Designing a minibinder against a Bacillales spore coat protein

The target was a spore coat protein from Bacillales.

Target sequence: MSSNKEESEHVLCGALVELKSFQDLLKDSPTKYFGNLLAKIVGTDTIPFFLITKTGDLLSLIDTDECFETNYFRVESIDREKCCTTISLLRPLDIEGNLCNSLCDVVRLEKSPTCKVVDLSSVCAIQPLDTKLLTRKIIIEPKW

Starting binder: GKQIMLQLLNELIYIARKGLSKKDAKYYEKRIRKVMKKVRKDSDDPEIIQEMLDLIRETIYYTMDKYIERQLGIQPGEPLNNN

Predicted structure:
Amino acid sequence: MSSNKEESEHVLCGALVELKSFQDLLKDSPTKYFGNLLAKIVGTDTIPFFLITKTGDLLSLIDTDECFETNYFRVESIDREKCCTTISLLRPLDIEGNLCNSLCDVVRLEKSPTCKVVDLSSVCAIQPLDTKLLTRKIIIEPKW
Amino acid sequence: GKQIMLQLLNELIYIARKGLSKKDAKYYEKRIRKVMKKVRKDSDDPEIIQEMLDLIRETIYYTMDKYIERQLGIQPGEPLNNN
Repeated sequence: MSSNKEESEHVLCGALVELKSFQDLLKDSPTKYFGNLLAKIVGTDTIPFFLITKTGDLLSLIDTDECFETNYFRVESIDREKCCTTISLLRPLDIEGNLCNSLCDVVRLEKSPTCKVVDLSSVCAIQPLDTKLLTRKIIIEPKW
Repeated sequence: GKQIMLQLLNELIYIARKGLSKKDAKYYEKRIRKVMKKVRKDSDDPEIIQEMLDLIRETIYYTMDKYIERQLGIQPGEPLNNN
């Protein structure tokens, strides 16, 4: 249990580092080919997560190039000294391929090239998606 | 082919060892090696191929669940608060 204020402020940064580490473990093979093949078999190379703001709301970010808004993120990198994370925006789609804000209706989280930098000191909590949803319901196709 | 399937199963063992407790990793390694033996014998059998694919999916999602639980101290789907 940490009693250091600095360590307490970095809790979410440490959590994102761990999520990134697991995503990287799927790719950390003698060749990139096998890591990508495993991700295709499983149907995901991402642990999607929500960020919860200090007002208790889900953080929502906009991709202005593809004109969508999302609460679903993938961690791309973490700067532990600044407690900032670079995330990519995931495009939530229902069974008809339409944008969908409801988790119960989402069947695919499509990767987008849009990245944003988020200051984690402004974030109250991180909420990874339940992996049972990832096993049978949500496909996050890797982009090679 | 056979060599690709065996290499995937070796990569799966590596992931399990890195992401799971020693006990859980040993359990999954035993199951994976049993499937490797079947693949060596008949890699074209659709039932063996399906068993391999099912084990890969099970192992990865179980490892992900346990990694989140162990490293973040939460159940999957639960928020981690900044206290």

All structures here were computed, and every statement about binding comes from a prediction of the interface, not a measurement.

The first design combined T to K at position 63, I to Q at 68 and N to F at 81. Its predicted affinity stood far below that of the starting binder, which remained the running best. No reliable bound arrangement emerged. T63 had rested against target F22, and I68 had grazed L19 and I47, so polar replacements may have suited this hydrophobic patch poorly.

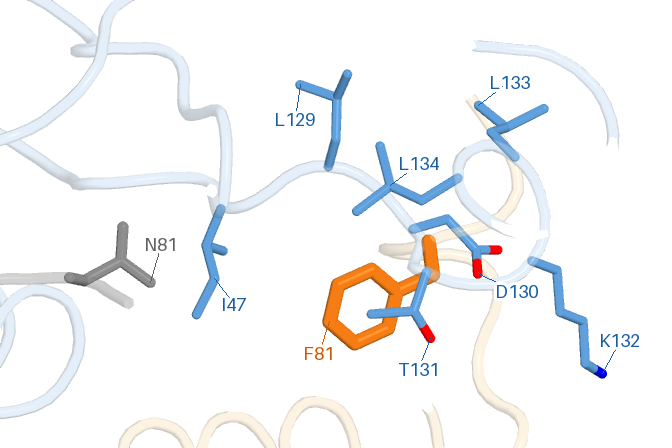
N to F at position 81, laid onto the earlier pose near target I47 and L129 to L134, with the old side chain gray, the new orange and the target blue. These views use one predicted model apiece and draw its polar contacts as dashes; the text goes by what most predictions agree on, which may be fewer bonds.

In the computational screen, L to M at position 53 was predicted to strengthen binding, and it was carried forward. Both side chains lay against target I41 from the binder's third helix. Flexible methionine may have fitted better, but the contacts did not explain the gain.

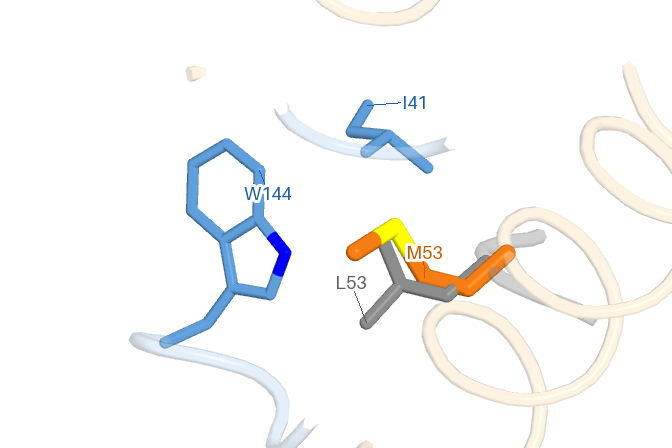
L to M at position 53, with target I41 and W144.

With Y to F at position 67, Q to K at 71, I to V at 74 and N to A at 82, predicted binding went up, giving a new running best. F67 lost a hydrogen bond to target E18 but still packed against E18 and F22, while K71 put a positive charge beside that glutamate. V74 only brushed target P128, which binder I68 now engaged. A82 gave up hydrogen bonds to target S8 and V123 but kept its backbone pairing with C124. No single mutation could be credited.

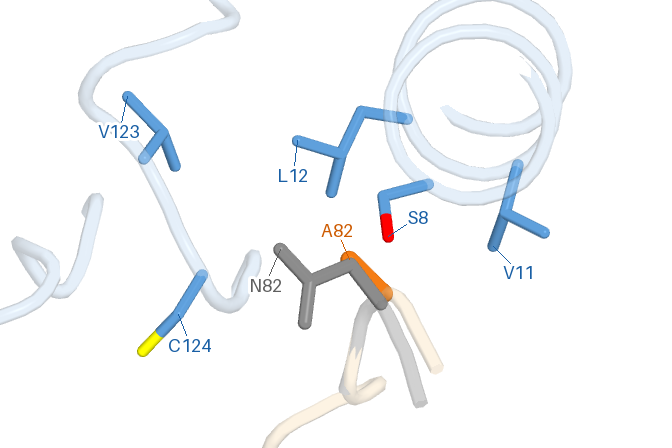
N to A at position 82, with target S8, V11, L12, V123 and C124.

Changing M to L at position 53 did not appreciably alter computed affinity, and M53 stayed. Either residue contacted target I41, so methionine's earlier advantage may have depended on the surrounding sequence.

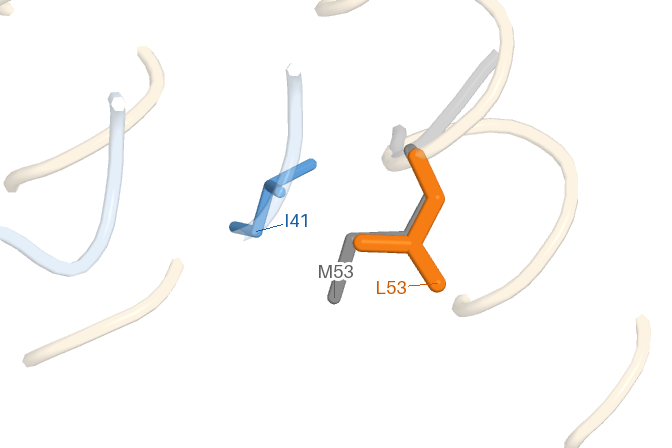
M to L at position 53, with target I41.

With N to D at position 83, the running best was roughly matched in predicted binding and was retained. Neither version of the binder's last residue touched the target consistently, which probably made the added charge unimportant.

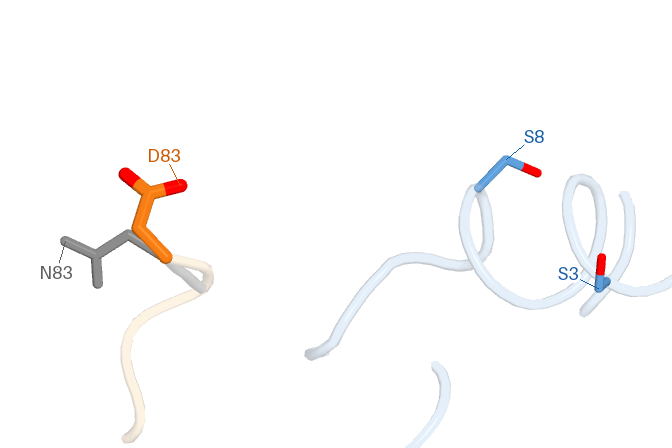
N to D at position 83, with target S3 and S8.

When the binder took on Q to R at position 7, M to H at 53, M to I at 64 and F to L at 67, the result was a large loss of predicted binding. R7 left target T31, though H53 still met I41. I64 no longer reached target F22, and L67 lost E18. Binder residues 68, 71 and 72 now met F22 while T63 left it, suggesting that the helix had shifted unfavorably.

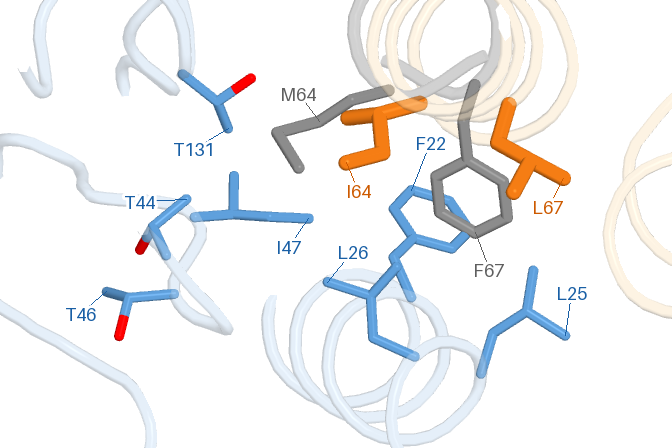
M to I at position 64 and F to L at 67, with target residues including F22, I47 and T131.

After R to N at position 57, M to R at 64, D to E at 65 and N to K at 83, modelled affinity fell far below that of the running best. N57 touched target V42 but lacked arginine's hydrogen bond to the I41 backbone. R64 gained a hydrogen bond to the target's T46 backbone, yet brought a possibly costly charge beside F22 and I47. E65 and K83 made little or no contact.

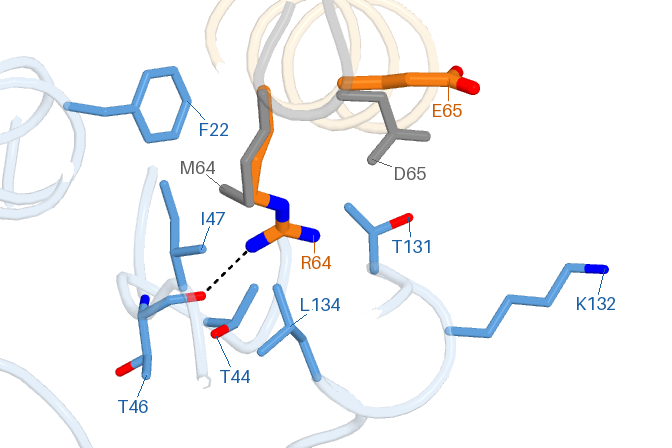
M to R at position 64 and D to E at 65, with target residues including F22, T46, I47 and T131.

The screen predicted much weaker binding for F to L at position 67, L to M at 72 and N to D at 81. L67 still met target E18 and F22, M72 traded E18 for P128, and residue 81 remained peripheral. Binder D65 even gained a hydrogen bond to target T131. The contacts gave no clear cause, although leucine offers F22 less surface than an aromatic ring does.

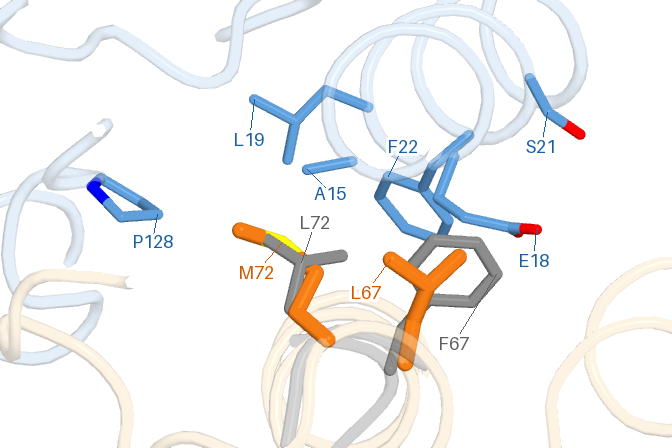
L to M at position 72 and F to L at 67, with target residues including A15, E18, L19, F22 and P128.

With D to E at position 65 alone, predicted binding stayed about level, and D65 was kept. The aspartate sat near the like-charged target D130, whereas glutamate merely grazed T131. This suggested that the other mutations had caused the earlier loss in the design containing E65.

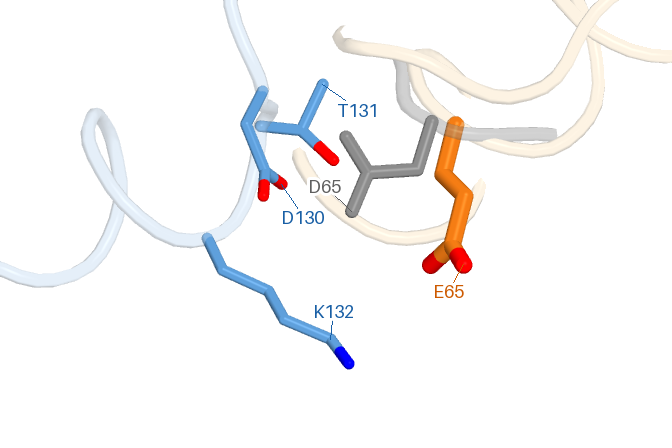
D to E at position 65, with target D130, T131 and K132.

Together, Y to E at position 61, I to A at 68 and E to S at 78 sharply decreased computed affinity. The complex could not be modelled with confidence. Y61 had packed against target V42, T131 and K132 and hydrogen-bonded to T135 and the V42 backbone. I68 had covered target P128, while E78 was marginal. Removing the ring and the isoleucine plausibly stripped away important packing.

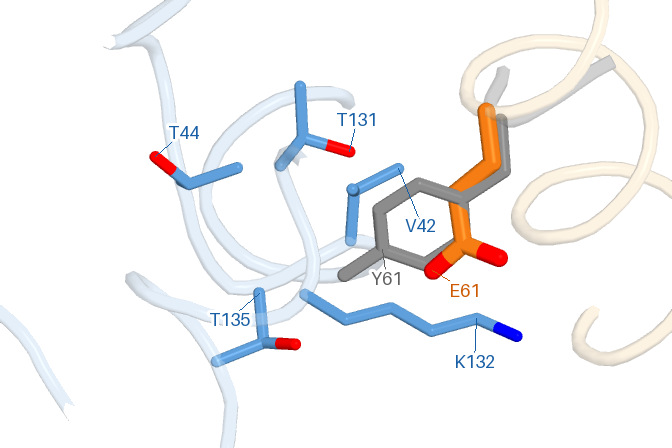
Y to E at position 61, with target V42, T44, T131, K132 and T135.

With E to Y at position 11, I to V at 60 and P to I at 79, the running best was outperformed in the predictions and replaced. In the binder's first helix, E11 had hydrogen-bonded to target S29 and T31. Y11 instead bonded to the L25 backbone and spread across L25, D28, S29, P30 and L38. V60 lost target L26 but kept V42, and I79 added target I52 to its contact with Q127. Broader hydrophobic coverage was a likely reason, though the mutations were not separated.

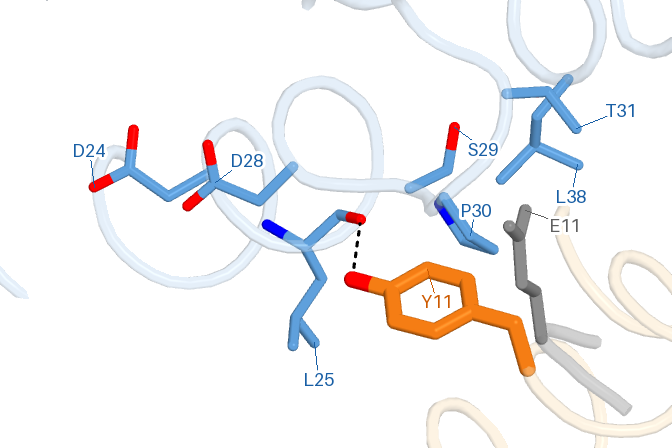
E to Y at position 11, with target residues including L25, D28, S29, P30 and L38.

Introducing Y to D at position 11, Y to E at 14, N to H at 81 and A to L at 82 brought a steep drop in expected binding. D11 hydrogen-bonded to target S29 and T31, but neither new acid reached L25, which both tyrosines had covered. H81 stayed peripheral and L82 kept the backbone pairing with target C124, so the missing rings seemed the likelier cause.

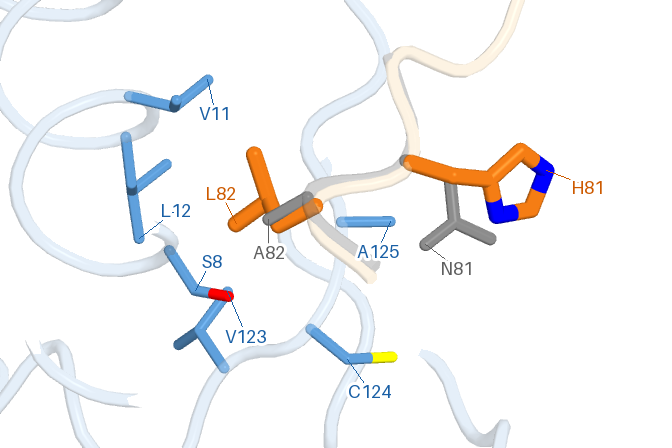
A to L at position 82 and N to H at 81, with target S8, V11, L12 and V123 to A125.

Predicted affinity after Y to E at position 14, V to T at 60, V to G at 74 and L to Q at 80 lay well below that of the running best. E14 again left target L25, T60 set a hydroxyl near V42, and G74 lost P128. Q80 preserved the backbone pairing with target I126 but lost V11. Each mutation removed nonpolar surface, and the costs may have added up.

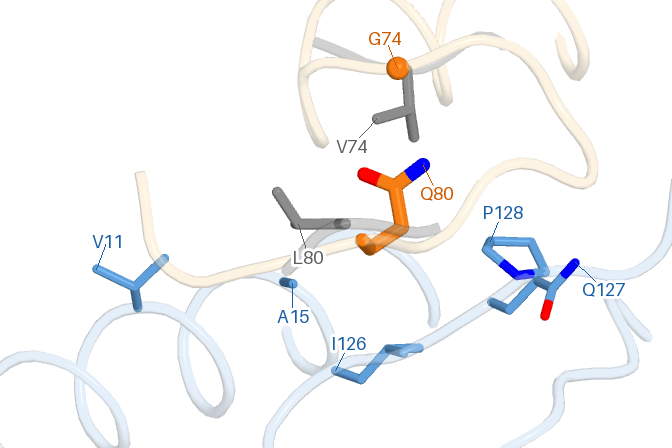
L to Q at position 80 and V to G at 74, with target V11, A15 and I126 to P128.

In the screen, Q to S at position 7, Y to F at 11, I to L at 68 and E to K at 78 were predicted to weaken binding greatly. Lacking a hydroxyl, F11 lost both the hydrogen bond and the packing with target L25. L68 kept target I47 but lost P128, as did binder V74. Residues 7 and 78 hardly engaged the target in either form, which pointed toward the two conservative swaps.

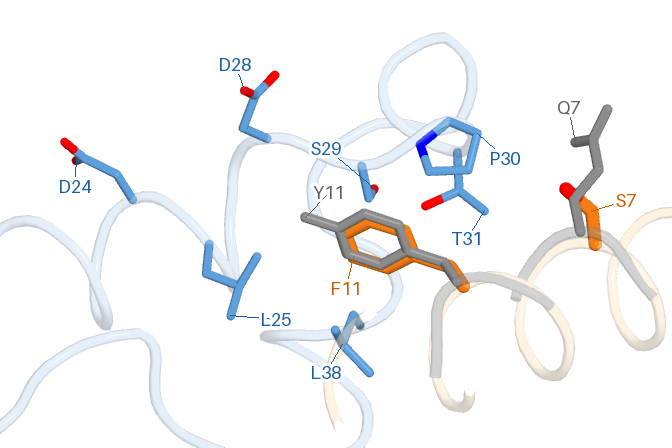
Y to F at position 11 and Q to S at 7, with target residues including L25, D28, P30 and T31.

With R to L at position 57, T to M at 63, P to K at 76 and I to F at 79, modelled binding went down sharply. L57 moved from target I41 to V42, giving up the backbone hydrogen bond, as N57 had. M63, K76 and F79 kept their partners, but binder M64 and I68 lost target I47, and Y11 lost its packing on L25. The damage may therefore have been partly indirect.

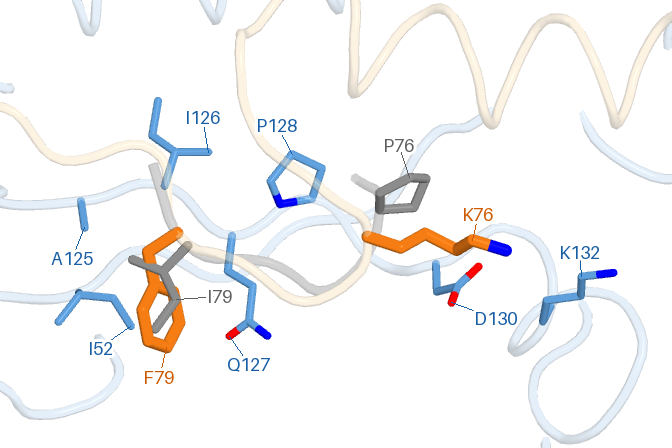
I to F at position 79 and P to K at 76, with target residues including I52, Q127 and D130.

The combination of Y to I at position 14, M to K at 53, K to Y at 71 and P to N at 76 greatly decreased predicted affinity. I14 lost target L25, suggesting that hydrophobicity without tyrosine's reach was insufficient. K53 placed a charge near target I41, Y71 lost E18, and N76 lost D130. Any of these could have contributed.

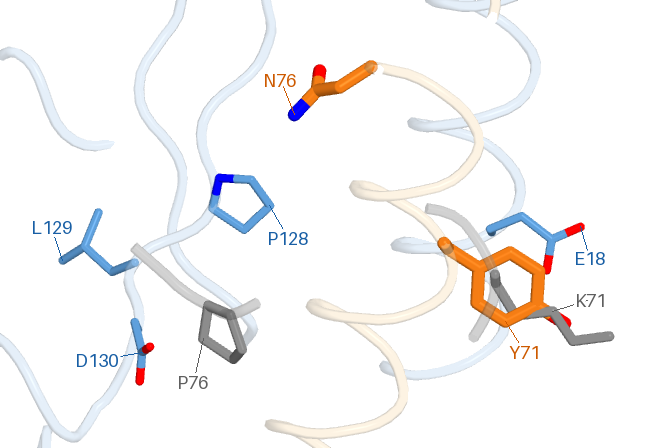
K to Y at position 71 and P to N at 76, with target E18 and P128 to D130.

With I to T at position 4, I to V at 79 and L to F at 80, the running best was about equalled in predicted binding and stayed in place. T4 still met target F34, and V79 kept I52 and Q127. F80 retained the leucine's partners and added target A15, while binder L72 lost L19. These positions appeared to tolerate some change in size.

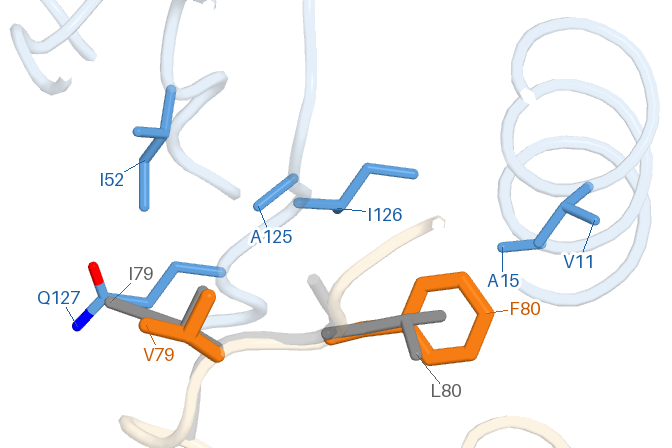
L to F at position 80 and I to V at 79, with target V11, A15, I52 and A125 to Q127.

The best design overall carried M53, F67, K71, V74, A82, Y11, V60 and I79. It had a confidently modelled interface and was predicted to bind far better than the starting binder.

Final sequence: GKQIMLQLLNYLIYIARKGLSKKDAKYYEKRIRKVMKKVRKDSDDPEIIQEMMDLIRETVYYTMDKFIERKLGVQPGEILNAN

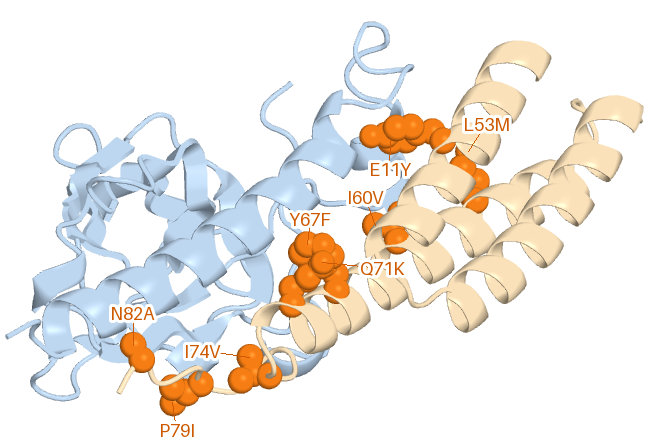
The final complex, with the target pale blue, the binder pale orange and side chains that differ from the start as orange spheres.

The predictions favored broad hydrophobic coverage of this target, secured by hydrogen bonds to its backbone, though most evidence came from grouped mutations. In the binder's first helix, they favored tyrosines at 11 and 14 over target L25. In the third helix, they favored methionine or leucine at 53 and arginine at 57 against target I41, with V60 and Y61 against V42. Further along, M64, an aromatic residue at 67, I68 and L72 covered the target surface around L19, F22, I47 and P128, with K71 beside E18. The binder's tail did best with nonpolar residues at 74, 79 and 80 and with backbone pairing to target C124, I126 and P128.

Positions 65 and 83 tolerated the acidic replacements tried alone. The predictions argued against putting charges on the hydrophobic patches, removing the tyrosines or R57, and assuming that similar side chains were interchangeable at 11, 67 or 68.